# Interface edits in an antibody Fv designed against a clostridial FeoA domain

Target, a FeoA domain from Clostridia: MPLNLADINTPYHIQKICGPEDQRHYLESLGLVENAVICILSSFFGYYVIRIKESKIGISKELAKMIIVSD

Starting Fv: VH: QVQLVQSGAEVKKPGASVKVSCKGSGYAGTRYDAHWVRQAPGQRLEWIGEIDTQDDETKYNQKFKGRVTLTVDISASTAYMELSSLRSEDTAVYYCARSYDEYADGALDIWGQGTLVTVSS VL: DVVMTQSPLSLPVTPGEPASISCRSSQSGPNGLIIVLLNWYLQKPGQSPQLLIYGNSYRFSGVPDRFSGSGSGTDFTLKISRVEAEDVGVYYCMQFGIDLYTFGQGTKVEIK

Binder residues are marked HC (heavy chain) or LC (light chain), and numbering is sequential along each chain shown. All structures and outcomes were computed rather than measured, so each statement about binding is a prediction from a modeled interface.

The target site combined a helical patch, including Q23, Y26, L30 and L63, with strands carrying F44, Y47, V49 and the basic residues R51 and K56. In the starting design, CDR-L1 lay against the helices and made backbone hydrogen bonds with target G58 and S60. LC Y54 and Y58 rested on target F44, while acidic HC residues formed salt bridges with target R51 and K56.

## LC N31Y

LC N31Y raised predicted affinity over the starting design. The asparagine in CDR-L1 had only grazed target Q23, whereas tyrosine packed against target D22, Q23 and Y26 and hydrogen-bonded to D22. A large ring with a polar tip probably suited this partly polar helix surface. The mutant became the current lead.

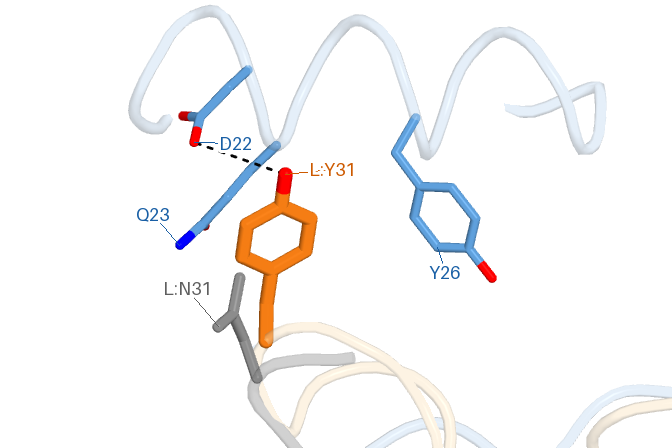
LC N31Y is shown with target D22, Q23 and Y26, with the old side chain in gray, the new one in orange and target residues in blue. Throughout, dashed lines are the polar contacts of just the one model drawn; only those that persist from model to model count as bonds in the text.

## LC G29D

With LC G29D, predicted affinity stayed about level, and the edit was set aside. The CDR-L1 glycine had no stable target contact, and aspartate only brushed target Y26. Elsewhere, LC I98 gained packing on target I57, but hydrogen bonds to target S55 and S60 and packing on Q23 were lost.

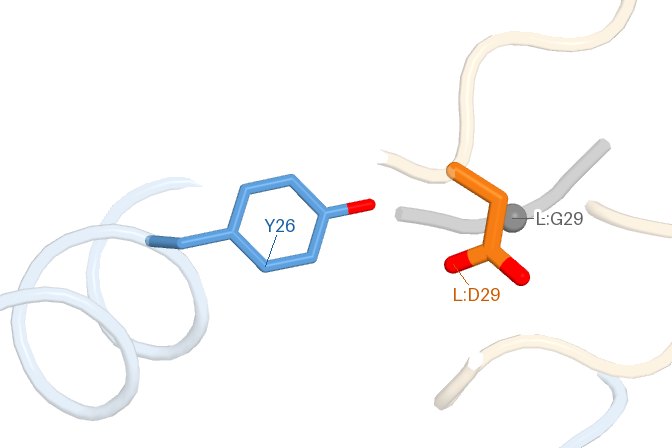
LC G29D is shown with target Y26.

## LC P30L

The LC P30L mutant was about as likely to bind as the current lead, by the model. Both proline and leucine packed against target Y26 from CDR-L1, and leucine added a backbone hydrogen bond to it. Either nonpolar side chain apparently served, and proline was retained.

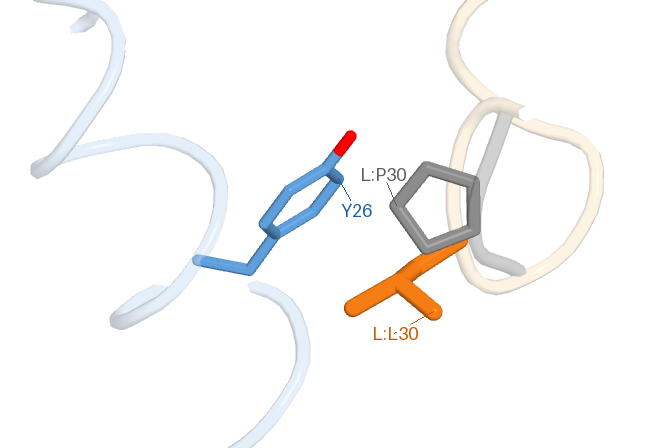
LC P30L is shown beside target Y26.

## HC Y103G and HC D105P

Predicted affinity rose when HC Y103G and HC D105P were made together in CDR-H3. HC Y103 had formed a backbone hydrogen bond to target S42, while glycine made no lasting contact. At HC 105, proline exchanged the aspartate's packing and salt bridge with target K56 for packing on target L41, S42 and V49.

HC D101 took up a salt bridge with target K56 and contact with L41, although LC Y31 lost its hydrogen bond to target D22. The loop may have benefited from covering nonpolar strand surface while keeping the lysine paired, but neither edit was tested alone. Both entered the current lead.

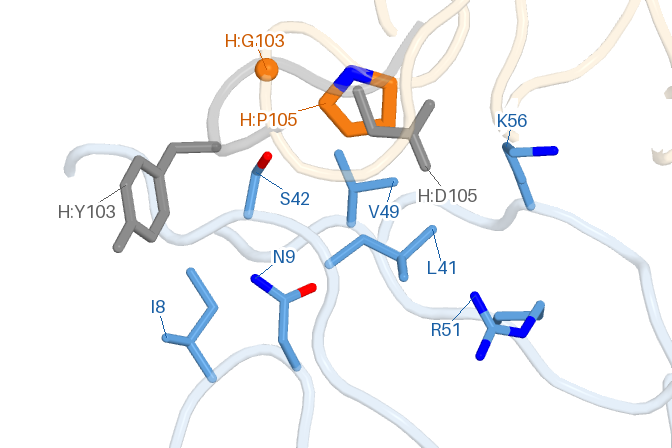
HC Y103G and HC D105P are shown with target residues including L41, S42, V49 and K56.

## HC R31K

HC R31K left predicted affinity essentially unchanged. The CDR-H1 arginine had bridged to target E54 while sitting near the like charge of target R51, and lysine did neither. Losing an attraction and a repulsion together may have evened out. The current lead kept arginine.

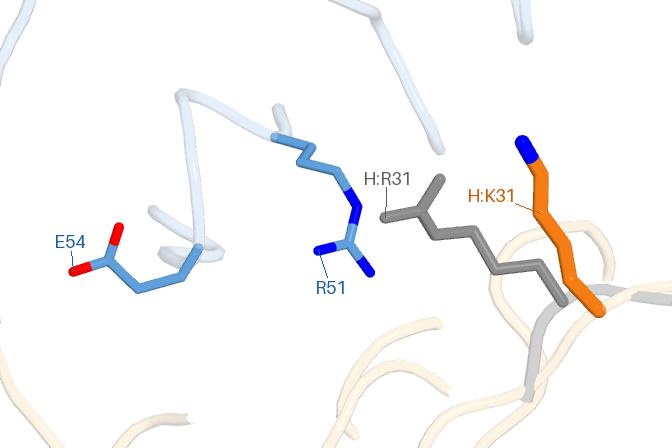
HC R31K is shown with target R51 and E54.

## LC Y31N and LC L33R

Combining LC Y31N with LC L33R made the Fv less likely to bind, by the model, and both were discarded. The return to asparagine removed packing on target D22, Q23 and Y26. At LC 33, arginine kept the backbone pairing with target S60 and contact with L63, but hydrogen-bonded to Q23 instead of packing against it. Given the earlier gain from LC N31Y, losing the ring was a plausible cause, though arginine's share was unresolved.

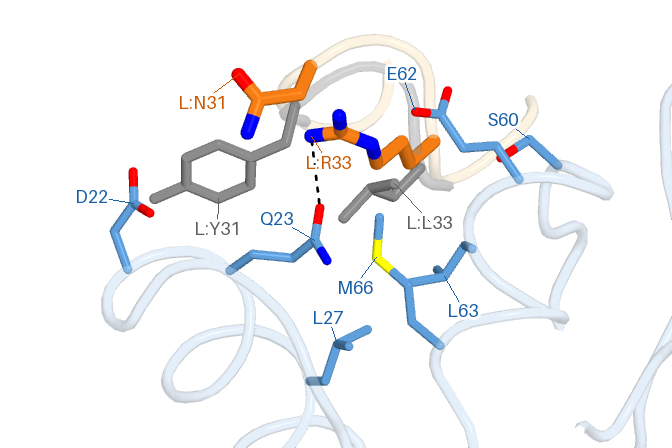
LC Y31N and LC L33R are shown with target residues including D22, Q23, S60 and L63.

## HC D33G and LC Y58N

Predicted affinity held steady with HC D33G plus LC Y58N, and neither was adopted. Glycine removed a CDR-H1 salt bridge to target K56, while asparagine in CDR-L2 still packed on target F44, as tyrosine had. Other acidic partners for target K56, such as HC D101, may have made this bridge dispensable.

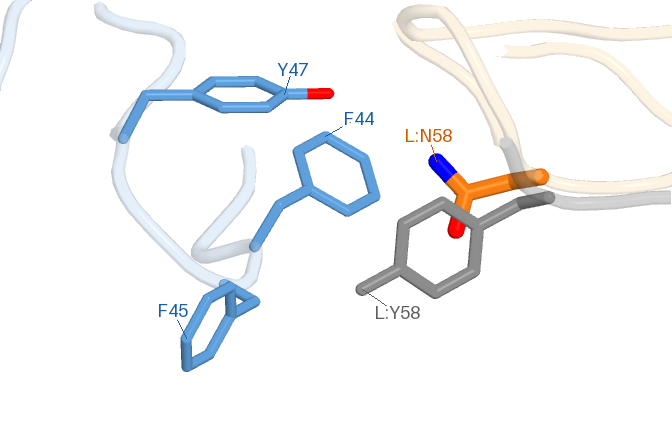
LC Y58N is shown with target F44, F45 and Y47.

## LC G29D and LC L37I

The mutant carrying LC G29D and LC L37I was more likely to bind, by the model, and became the current lead. Aspartate again only skimmed target Y26, and isoleucine touched the same target residues as leucine: Y47, V49 and G58. Elsewhere, hydrogen bonds formed from LC Y31 to target D22, and from HC K59 and LC Y58 to the backbones of target E54 and F45, respectively. LC G97 lost its backbone pairing with target G58.

Because LC G29D alone had been neutral in an earlier lead, the branching of isoleucine may have adjusted how CDR-L1 sat. A joint effect remained possible.

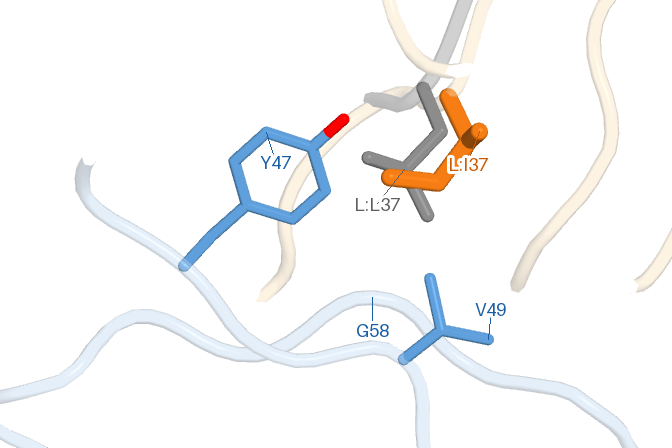
LC L37I is shown with target Y47, V49 and G58.

## LC Y54R

The framework edit LC Y54R made little difference to predicted affinity and was not kept. Tyrosine had rested against target F44, which arginine scarcely reached. Meanwhile, HC D101 lost its salt bridges to target R51 and K56, as HC E102 gained one to target R51 and HC G103 hydrogen-bonded to target S42. These exchanges may have offset one another.

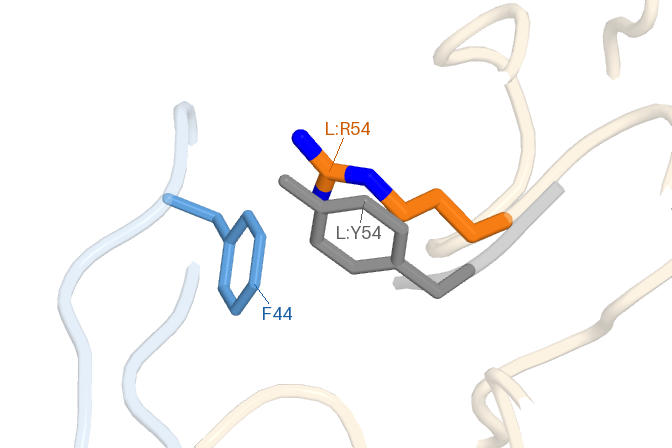
LC Y54R is shown with target F44.

## LC I35V

Predicted affinity rose with LC I35V, which was carried into the current lead. Like isoleucine, valine in this CDR-L1 position packed on target Y47, G58, I59 and S60 and paired with the G58 backbone. The only new contact was a further backbone hydrogen bond from LC L33 to target S60. The smaller beta-branched side chain may have let the loop settle against the strand, although its own contacts did not explain the gain.

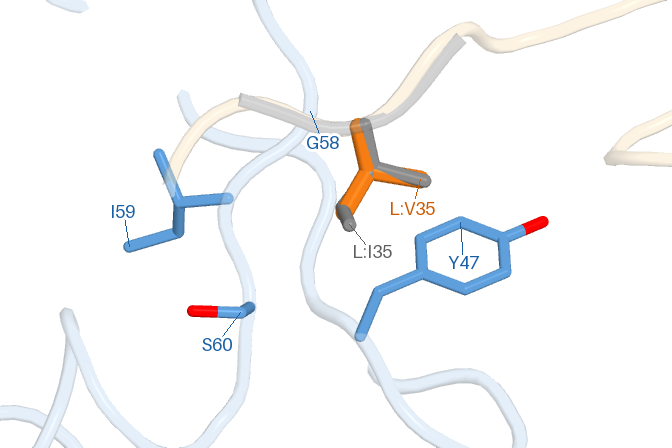
LC I35V is shown with target Y47, G58, I59 and S60.

## HC D56G

By the model, HC D56G left the Fv about equally likely to bind. Neither aspartate nor glycine at this CDR-H2 position made a persistent target contact, consistent with a residue outside the interface. Aspartate stayed.

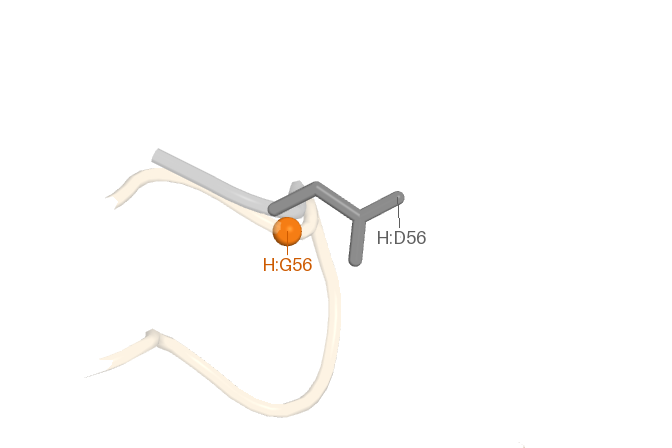
HC D56G is shown with no target residue near enough to be drawn.

## HC D33E

HC D33E did not appreciably move predicted affinity and was left out. Aspartate had formed a salt bridge with target K56, and the longer glutamate reached both K56 and R51. Together with the neutral mutant containing HC D33G, this suggested that charge pairing from this position contributed little overall.

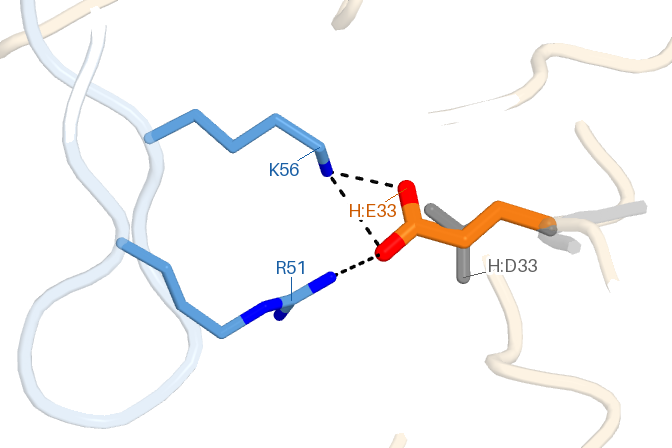
HC D33E is shown with target R51 and K56.

## LC L33T and LC Y54M

Predicted affinity fell sharply with LC L33T and LC Y54M, and the pair was rejected. Threonine preserved the backbone pairing with target S60 and packing on L63, but lost leucine's contact with L27 and the second hydrogen bond to S60. Methionine gave up tyrosine's contact with target F44. Elsewhere, HC contacts with target L41, R51 and E54 were lost, while LC contacts with target S55 and I57 appeared.

Since LC Y54R had weakened contact with target F44 at no evident cost, the short, polar threonine was the likelier cause, though neither edit was isolated.

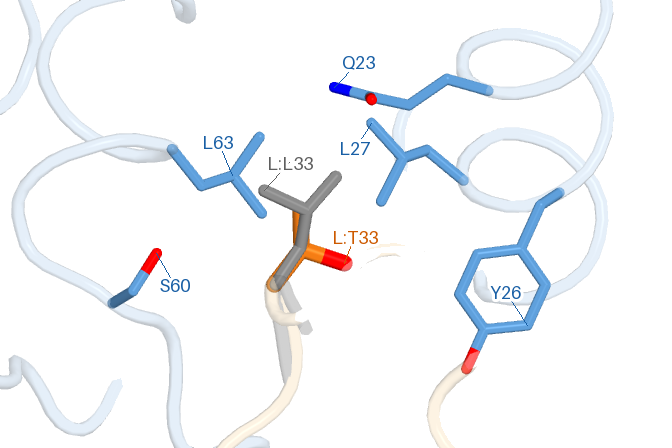
LC L33T is shown with target Q23, Y26, L27, S60 and L63.

## HC D33E and LC Y58N

Pairing HC D33E with LC Y58N gave about the same predicted affinity as the current lead, which was retained. This time glutamate bridged only to target K56, as aspartate had. Asparagine maintained packing on target F44 but lacked tyrosine's hydrogen bond to the F45 backbone, suggesting that this bond was not essential.

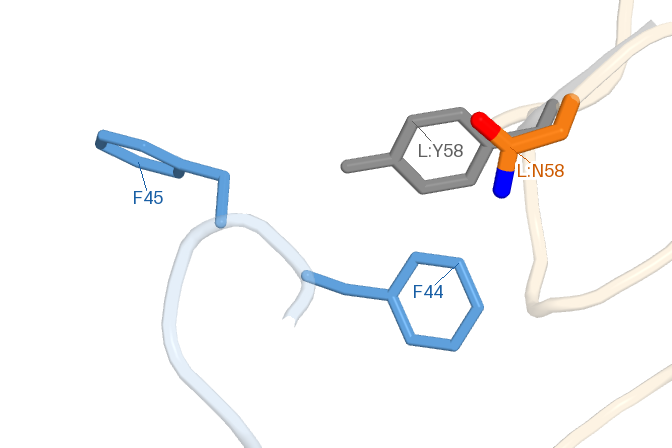
LC Y58N is shown with target F44 and F45.

## LC V35W and LC N56I

LC V35W with LC N56I made binding far less likely, by the model, and neither was carried forward. Tryptophan kept the backbone pairing with target G58 and most of valine's packing, but touched G46 in place of I59. In CDR-L2, isoleucine lay against target Y47 just as asparagine had. Nearby, LC L33 shifted from target L27 to M66. The bulky indole may have displaced CDR-L1, although a cost from LC N56I could not be excluded.

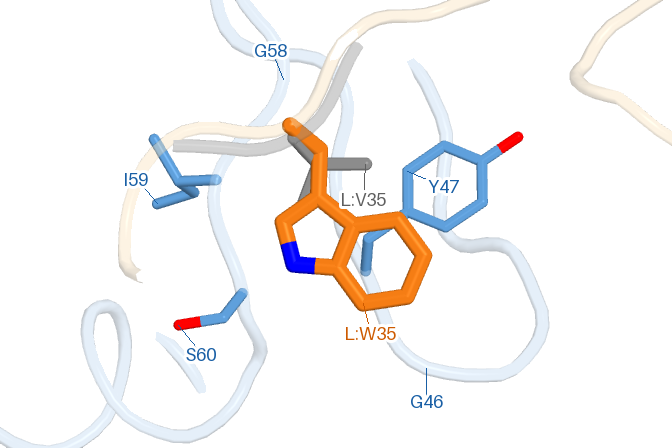
LC V35W is shown with target G46, Y47, G58, I59 and S60.

## The final design

The best design combined HC Y103G and D105P with LC G29D, N31Y, I35V and L37I. Its predicted affinity was far above that of the starting Fv, and its interface was modeled with confidence.

Final Fv: VH: QVQLVQSGAEVKKPGASVKVSCKGSGYAGTRYDAHWVRQAPGQRLEWIGEIDTQDDETKYNQKFKGRVTLTVDISASTAYMELSSLRSEDTAVYYCARSYDEGAPGALDIWGQGTLVTVSS VL: DVVMTQSPLSLPVTPGEPASISCRSSQSDPYGLIVVILNWYLQKPGQSPQLLIYGNSYRFSGVPDRFSGSGSGTDFTLKISRVEAEDVGVYYCMQFGIDLYTFGQGTKVEIK

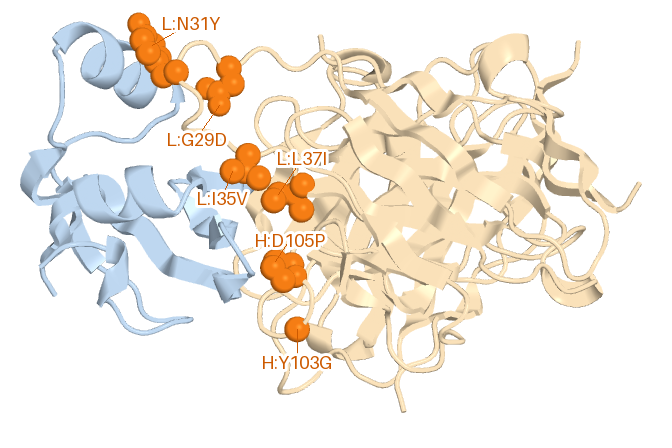
The final complex is shown with the target in pale blue, the binder in pale orange and side chains that differ from the start as orange spheres.

## What the target wanted from a binder

The predictions favored a CDR-L1 that paired its backbone with target G58 and S60 and fitted side chains closely around them. This meant tyrosine at LC 31 against target D22, Q23 and Y26, leucine at LC 33 against target L27 and L63, and a compact valine at LC 35. Isoleucine at LC 37, over target Y47 and V49, was favored as part of a pair with LC G29D.

In CDR-H3, the model preferred glycine at HC 103 together with proline at HC 105, which covered target L41, S42 and V49. Acidic HC residues remained paired with target R51 and K56, but an extra salt bridge brought no predicted gain. HC 31, 33 and 56 and LC 30 and 58 tolerated the replacements tried.

The predictions argued against removing the ring at LC 31, placing a polar or charged residue at LC 33, and adding bulk at LC 35, with the caution that each of these losses came from a mutant carrying two edits.